Fitting an antibody to an acidic and hydrophobic face of glutaredoxin

How can a binder cover a surface that mixes oily side chains with negative charges? Nonpolar groups benefit from burial, while carboxylates need water or a polar partner. Our target, a glutaredoxin from Gammaproteobacteria, poses this problem across a site made of strands, a helix and loops. The binder is an antibody Fv, numbered sequentially along each chain rather than by an antibody convention.

Target sequence: MNEVVIFTTRWCPFCIRAKALLDRKAVVYQEVAVDGDAAMRQEMAEAAGATSVPQIWIGGQHIGGCDQLYGLERSGGLDPLLAC

Starting design: VH: QVQLQESGPGLVKPSETLSLTCTVSGGSSDIRSSTLGWIRQPPGKGLEWIGSIRHTVLIKYNPSLKSRVTISVDTSKNQFSLKMNSMTAADTAVYYCARGDDLDPELSRKSRAYPFDYWGQGTLVTVSS VL: QSALTQPPSVSGAPGQRVAISCTGSSASIDPSDYFHWYQQLPRTAPKLLIYGNTKRASGVPDRFSGSQSGTSASLVITGLQPEDEADYFCQSYDKVSKAWVFGTGTKVTVL

Folding the sequences together gives this model.
Amino acid sequence: MNEVVIFTTRWCPFCIRAKALLDRKAVVYQEVAVDGDAAMRQEMAEAAGATSVPQIWIGGQHIGGCDQLYGLERSGGLDPLLAC
Amino acid sequence: QVQLQESGPGLVKPSETLSLTCTVSGGSSDIRSSTLGWIRQPPGKGLEWIGSIRHTVLIKYNPSLKSRVTISVDTSKNQFSLKMNSMTAADTAVYYCARGDDLDPELSRKSRAYPFDYWGQGTLVTVSS
Amino acid sequence: QSALTQPPSVSGAPGQRVAISCTGSSASIDPSDYFHWYQQLPRTAPKLLIYGNTKRASGVPDRFSGSQSGTSASLVITGLQPEDEADYFCQSYDKVSKAWVFGTGTKVTVL
Repeated sequence: MNEVVIFTTRWCPFCIRAKALLDRKAVVYQEVAVDGDAAMRQEMAEAAGATSVPQIWIGGQHIGGCDQLYGLERSGGLDPLLAC
Repeated sequence: QVQLQESGPGLVKPSETLSLTCTVSGGSSDIRSSTLGWIRQPPGKGLEWIGSIRHTVLIKYNPSLKSRVTISVDTSKNQFSLKMNSMTAADTAVYYCARGDDLDPELSRKSRAYPFDYWGQGTLVTVSS
Repeated sequence: QSALTQPPSVSGAPGQRVAISCTGSSASIDPSDYFHWYQQLPRTAPKLLIYGNTKRASGVPDRFSGSQSGTSASLVITGLQPEDEADYFCQSYDKVSKAWVFGTGTKVTVL
């Protein structure tokens, strides 16, 4: 299984929605909270090319945010990415 | 006790690619939340930061080296690696791997350059024909 | 050239006080960035000494202290001992090169 990393803030509705999809797939993911951490948020934004949360990586590949994750699920692309 | 050990070739021919691996052992050994870095030191000279990776996906490279450097992590083996292309004699140095844990959350939130509290013993890489 | 300049050497007799400067240009160094210090004994890896300008790493004697003023930092060793003979490097962030930078290094000699 590829490793999943998700960057979040505490009360972010899109973060909750993204995690719900991952939870339904029984994915063990690393959650990195960026609440009150301007330096970490800037590092995330530079790595992602976007400032919003969530930001998701699967197997070292940047996926994007919640919409991109659900788009992969709808297209059938998510399960192959999660698989090694 | 956290321990770091570099492994890889000590001799590299010009234009070839250096490949080094750092194995992290002891202590908690989980490297996912640590800052992991590569630093080099030419004989008799100072320290040069090559690059760092944090949370397995937040990669930063020294811009002077960025075009030819790749850092990666294999969390299943508790290892991280350095690949440096197009080696020249100027790249002859002792190469260190290093790890920085969160010593102070307030400091971590404000730091753009993190301290390294664990270092490997270093490995000399000589580039010669 | 490093954005952090240190004197090449300083010396002192046992028991004396020595100070090592780490001078950063305001063009490259932001006063809000932290300085860290490393000790490198002969033929060994660097060892973290001071982090976050003033905090001592685990096991570092209190005769080592650090401070920051503007874009520069200082490491002070009081009660200098023979085992303090080593190279010392500061570290910070260079906002121009966008690199983690080490100072040019200072050799401390115990007379």

Every verdict on binding here comes from a prediction about the interface, and structures and outcomes alike are computed rather than measured.

At the start, heavy-chain CDR-H2 lies across the target's strand residues Val5, Phe7, Val32 and Trp57 and its helix residues Met40 and Glu43. Heavy-chain Arg32, Arg54 and Lys60 form salt bridges with target Glu3, Glu43 and Glu46, respectively, and CDR-H3 reaches target Asp37. Each variant is made from the best design so far and compared with it.

Variant 1. Heavy-chain R54K and V57L alter two CDR-H2 residues: Arg54 pairs with target Glu43, and Val57 rests against target Val5, Phe7 and Trp57. Predicted binding affinity following these edits turns out far lower. The model finds no reliable placement, so there are no new contacts to read. Leucine may crowd the hydrophobic patch, or lysine may serve Glu43 less well; the pair cannot tell us which.

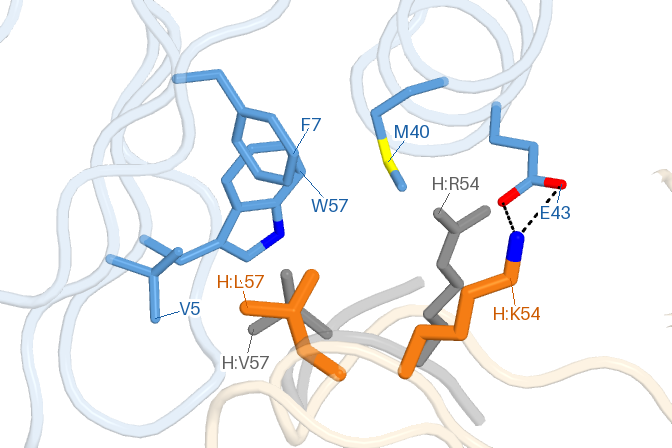
Heavy-chain R54K and V57L near target Val5, Phe7, Glu43 and Trp57, with old side chains gray, new ones orange and target residues blue. These views use one predicted model apiece and draw its polar contacts as dashes; the text follows the consensus of the predictions, so the two can differ.

Variant 2. Heavy-chain R54D reverses the charge of the arginine paired with target Glu43. Given this edit, the variant is expected to fall far short of the best design so far in binding the target. Again the model cannot settle on a complex. Aspartate probably turns an attraction into a repulsion on this acidic face.

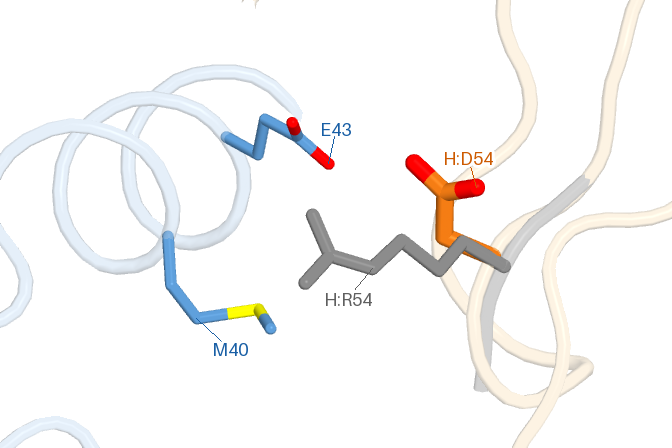
Heavy-chain R54D, laid onto the earlier design's pose, beside target Met40 and Glu43.

Variant 3. Heavy-chain L58D replaces a CDR-H2 leucine that lies against target Phe7 and Glu43. In terms of predicted binding, the edit makes the binder far inferior to the best design so far. No trustworthy pose emerges. The likely cost is twofold: the aromatic ring loses a nonpolar partner, and a carboxylate arrives next to a glutamate.

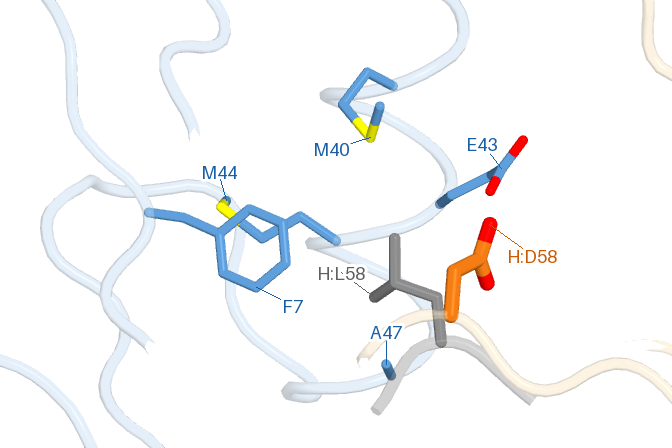
Heavy-chain L58D, superimposed on the earlier design's pose, among target Phe7, Met40, Glu43 and Met44.

Variant 4. Heavy-chain L58M puts a longer nonpolar residue in place of the same leucine, the neighbor of target Phe7 and Glu43. In this model, the edit appears to leave the binder worse at binding the target. Methionine keeps those contacts and adds target Met40 and Met44. Reaching farther evidently does not suffice; leucine's branched shape may fit better, and a flexible chain costs more to immobilize.

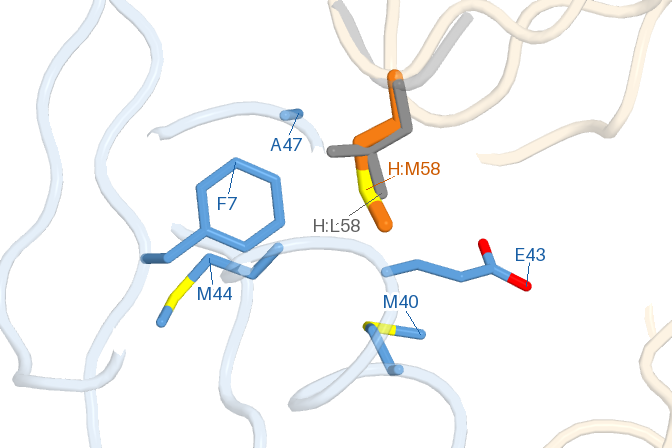
Heavy-chain L58M with target Phe7, Met40, Glu43 and Met44.

Variant 5. Heavy-chain Y114R changes a CDR-H3 tyrosine that only grazes target Glu43. Computed binding affinity following the edit turns out higher. Arg114 forms a salt bridge with Glu43, while heavy-chain framework Thr75 loses its packing against target Glu3. Exchanging a marginal contact for a charge pair probably explains the gain. Y114R is carried forward.

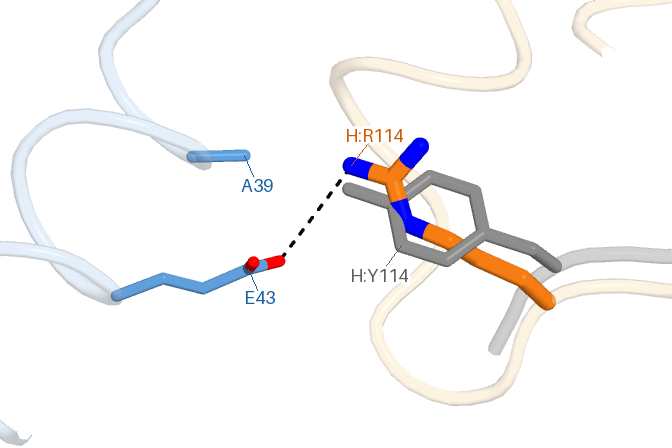
Heavy-chain Y114R near target Ala39 and Glu43.

Variant 6. Heavy-chain S33P and T56L come together. Ser33, in CDR-H1, has no lasting contact with the target, and Thr56, in CDR-H2, leans on target Glu3. Given these edits, the variant is expected to surpass the best design so far in binding the target. Pro33 brushes target Gln30, and Leu56 covers target Val5 as well as Glu3. Leucine may extend the hydrophobic contact and proline may stiffen its loop, though their shares cannot be separated. Both are carried forward.

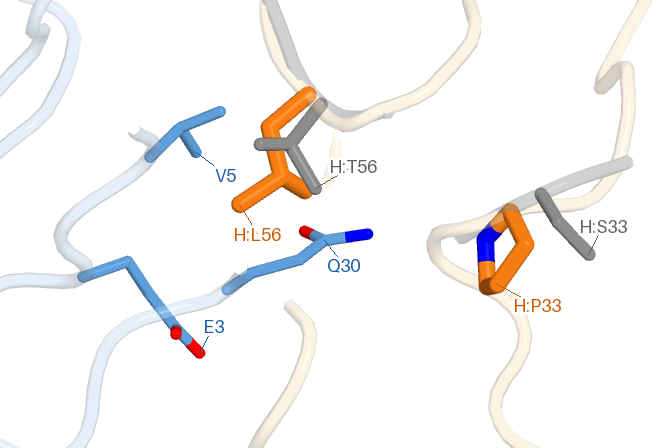
Heavy-chain S33P and T56L beside target Glu3, Val5 and Gln30.

Variant 7. Heavy-chain L58F enlarges the leucine against target Phe7 and Glu43, while heavy-chain D101E lengthens a CDR-H3 residue that does not engage the target. For binding, the pair presumably makes the binder inferior to the best design so far, according to the prediction. Phe58 additionally reaches target Met40, Met44 and Ala47; Glu101 stays uninvolved. As with methionine, broader contact brings no benefit, perhaps because the ring fits poorly, although D101E may also contribute.

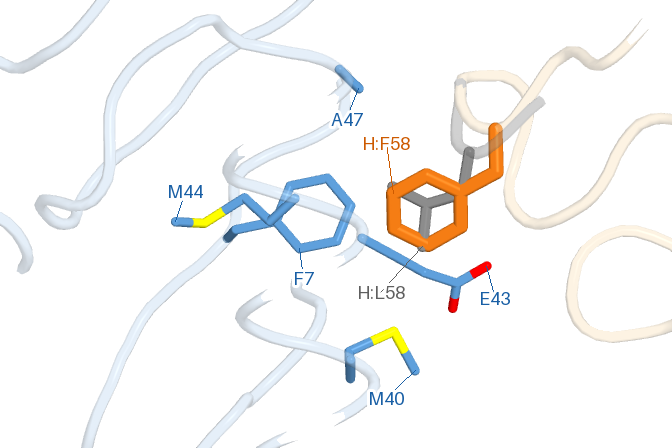
Heavy-chain L58F among target Phe7, Met40, Glu43, Met44 and Ala47.

Variant 8. Light-chain S28K adds a positive charge at a CDR-L1 serine that does not contact the target. In this model, the edit appears to leave the binder no better or worse at binding. Lys28 finds no partner either, and is probably too remote from the target's acids to matter. Serine stays.

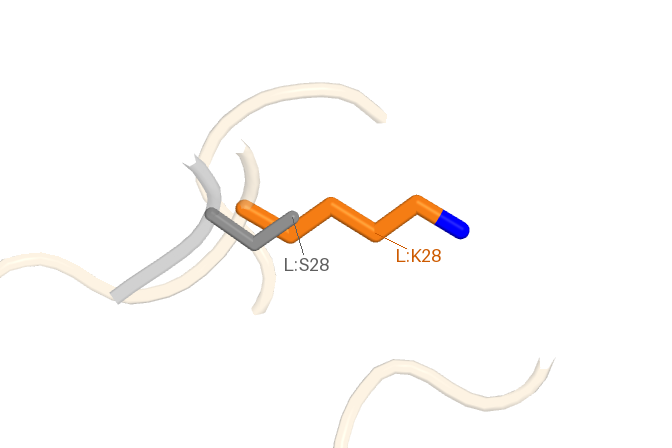
Light-chain S28K, with no target residue close enough to draw.

Variant 9. Heavy-chain L107V shortens a CDR-H3 leucine with no persistent target contact. Predicted affinity following the edit turns out essentially unchanged. Valine also stays clear of the target, so the swap presumably leaves the interface alone. It is not kept.

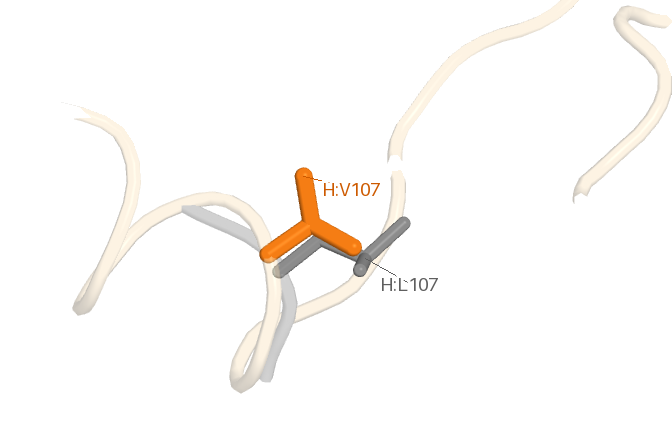
Heavy-chain L107V, with no target residue near enough to show.

Variant 10. Heavy-chain R32N and P33Y rework CDR-H1, where Arg32 pairs with target Glu3 and lies against target Gln30, which Pro33 brushes. Given these edits, the variant is expected to bind far less well than the best design so far. Asn32 keeps the Gln30 contact and makes a backbone hydrogen bond with it, Tyr33 settles against Gln30, and heavy-chain Arg54 gains contact with target Met40. The Glu3 salt bridge is gone, however. That loss, the removal of proline's constraint, or both may outweigh the additions.

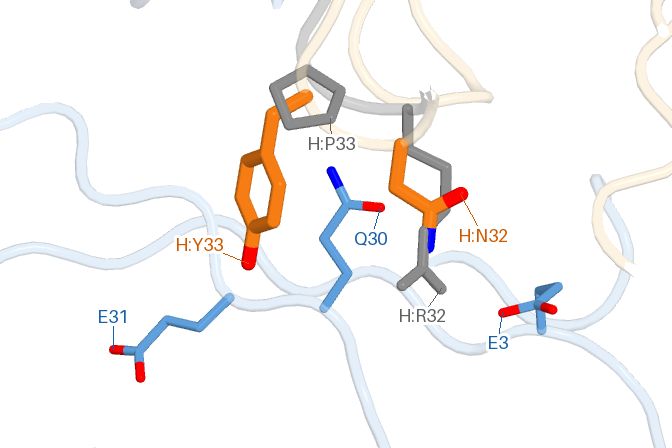
Heavy-chain R32N and P33Y near target Glu3, Gln30 and Glu31.

Variant 11. Heavy-chain R54K now comes alone, in a design where Arg54 only skims target Met40 and Arg114 pairs with target Glu43. In terms of predicted binding, it puts the binder on par with the best design so far. Lys54 rests on Met40 and preserves the positive charge, but is not adopted. Its tolerance casts suspicion on V57L in variant 1, without settling the matter, since Arg54 then held a salt bridge.

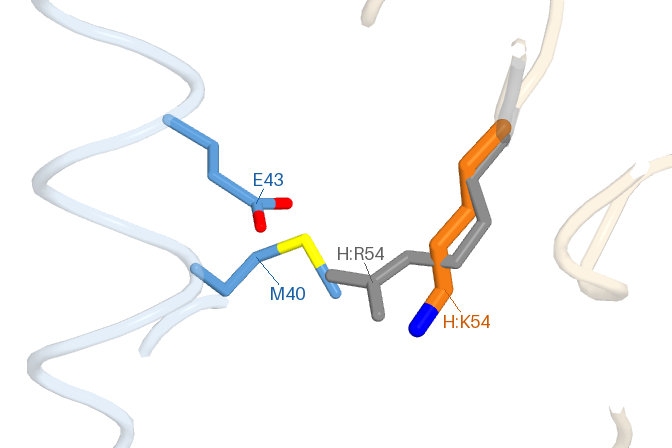
Heavy-chain R54K beside target Met40 and Glu43.

Variant 12. Heavy-chain P33L replaces the proline at the edge of target Gln30, and heavy-chain R109N replaces a CDR-H3 arginine lying against target Asp37. In this model, the pair appears to leave the binder worse at binding the target. Leu33 still only grazes Gln30, Asn109 makes faint contact with target Asp37 and Ala39, and heavy-chain Arg32 loses its packing against Gln30. Both loops seem less well seated, so either edit could be responsible.

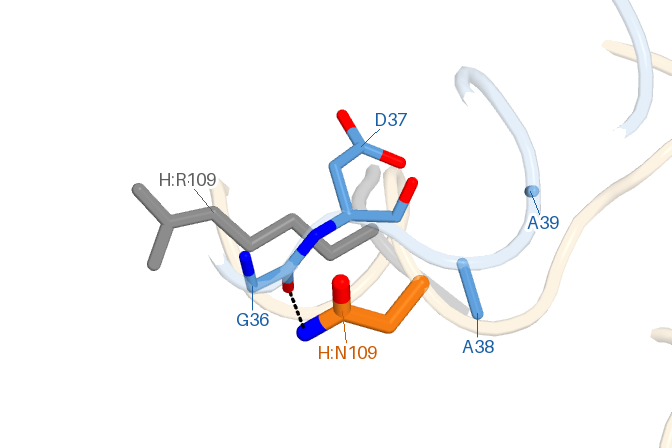
Heavy-chain R109N near target Gly36, Asp37, Ala38 and Ala39.

Variant 13. Heavy-chain R109A and S111T change the arginine against target Asp37 and a nearby serine that has no regular target contact. Computed affinity following these edits turns out higher. Ala109 retains the Asp37 contact, and its backbone hydrogen-bonds to the backbone of target Ala38 and Ala39. Thr111 lightly touches Ala39, and heavy-chain Leu58 gains target Met40. A helix's first turn has free amide groups, and a small side chain may let CDR-H3 approach them, though neither edit is tested alone. Both are carried forward.

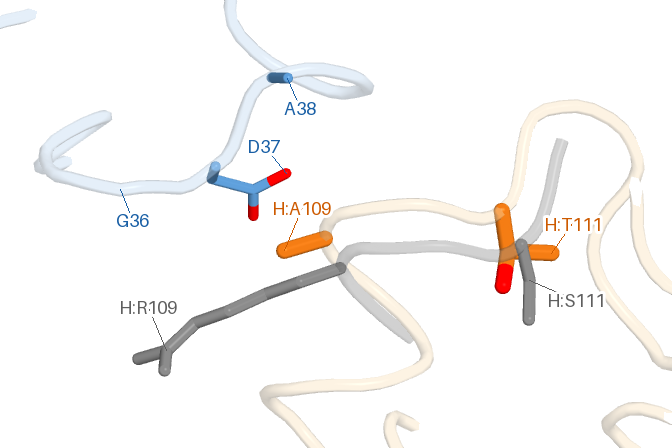
Heavy-chain R109A and S111T by target Gly36, Asp37 and Ala38.

Variant 14. Light-chain S28K and S32R introduce positive charges at two CDR-L1 serines, neither in steady touch with the target. Given these edits, the variant is expected to roughly equal the best design so far in binding. Neither new residue engages the target, and heavy-chain Leu56 loses target Val5 without evident cost. Charge without a nearby partner seems to offer little, and the edits are dropped.

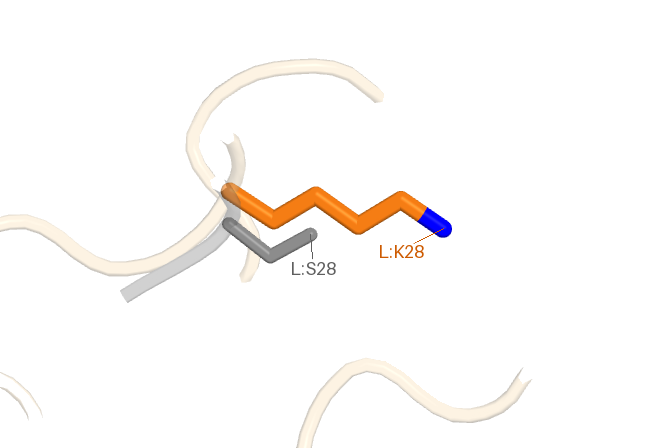
Light-chain S28K, with no target residue within drawing range.

Variant 15. Heavy-chain H55I and L56V alter CDR-H2, where His55 sits against target Val32 and Leu56 against target Glu3 and Val5. In terms of predicted binding, they make the binder far inferior to the best design so far. Ile55 merely grazes target Val5, Gln30, Val32 and Met40, as Val56 does Glu3, Val5 and Gln30. Heavy-chain Arg54 regains its bridge to target Glu43, but Leu58 loses Met40, and Ala109 loses Asp37 and its bond to Ala38. Adjacent beta-branched residues may distort the loop and unseat its neighbors.

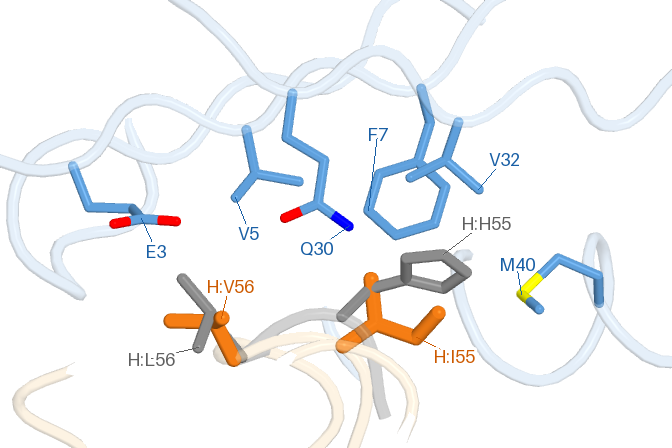
Heavy-chain H55I and L56V facing target Glu3, Val5, Gln30, Val32 and Met40.

Variant 16. Heavy-chain P33N replaces a proline that, in the current design, has no sustained target contact. In this model, the edit appears to leave the binder much worse at binding the target. Asn33 hydrogen-bonds to target Gln30 and heavy-chain Arg54 pairs with target Glu43, while heavy-chain Ala109 loses its backbone bond to target Ala38. These contacts hardly explain so large a drop. Proline probably helps by shaping CDR-H1, consistent with variants 6, 10 and 12.

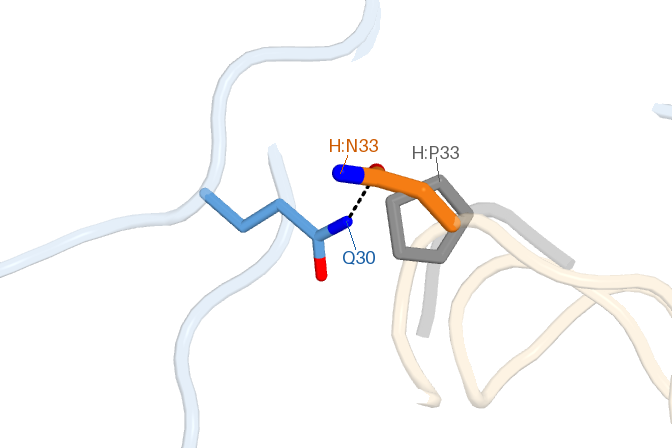
Heavy-chain P33N next to target Gln30.

Variant 17. Heavy-chain D117N neutralizes a CDR-H3 aspartate that does not engage the target. Predicted affinity following the edit turns out about the same. Asn117 also lies outside the interface, where removing a negative charge apparently matters little. Aspartate stays.

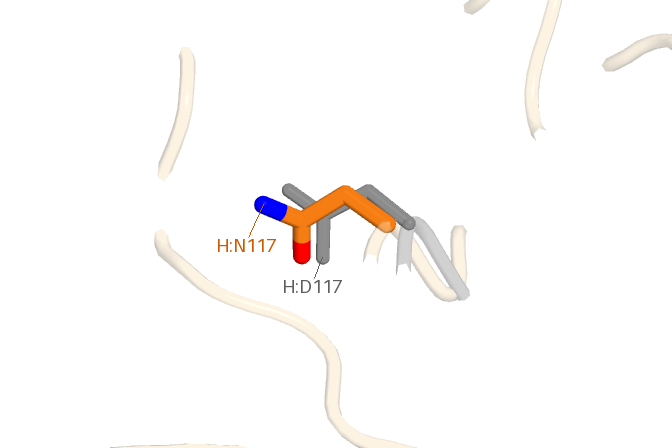
Heavy-chain D117N, with no target residue close enough to appear.

The best design overall is variant 13, carrying heavy-chain S33P, T56L, R109A, S111T and Y114R with the original light chain. It is predicted to bind far better than the starting design, with a confidently modelled interface.

Final design: VH: QVQLQESGPGLVKPSETLSLTCTVSGGSSDIRPSTLGWIRQPPGKGLEWIGSIRHLVLIKYNPSLKSRVTISVDTSKNQFSLKMNSMTAADTAVYYCARGDDLDPELSAKTRARPFDYWGQGTLVTVSS VL: QSALTQPPSVSGAPGQRVAISCTGSSASIDPSDYFHWYQQLPRTAPKLLIYGNTKRASGVPDRFSGSQSGTSASLVITGLQPEDEADYFCQSYDKVSKAWVFGTGTKVTVL

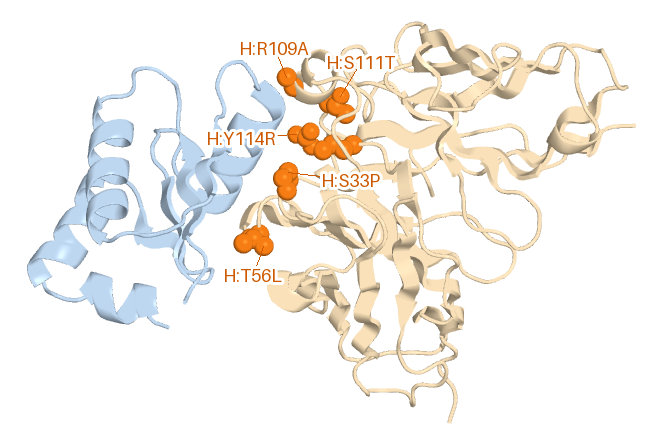
The final complex, with the target pale blue, the binder pale orange and side chains that differ from the start as orange spheres.

What does this target want? The predictions favor a closely fitted, largely nonpolar center from heavy-chain CDR-H2: His55 on target Val32, Leu56 on Glu3 and Val5, Val57 on Val5, Phe7 and Trp57, and Leu58 on Phe7, Met40, Glu43 and Met44. Around it they favor positive side chains with specific partners: heavy-chain Arg32 with target Glu3, Lys60 with Glu46, and Arg114 with Glu43. Heavy-chain Thr75 also hydrogen-bonds to Glu3. They favor proline at heavy-chain 33 and, in company with Thr111, a small residue at 109 whose backbone meets the start of the target's helix.

The predictions argue against acids at heavy-chain 54 and 58, methionine or probably phenylalanine at 58, the isoleucine and valine pair at 55 and 56, and replacing Pro33. Changes to Arg32 and Val57 deserve caution, though both are tested only alongside other edits. Extra positive charge away from the interface brings no predicted gain.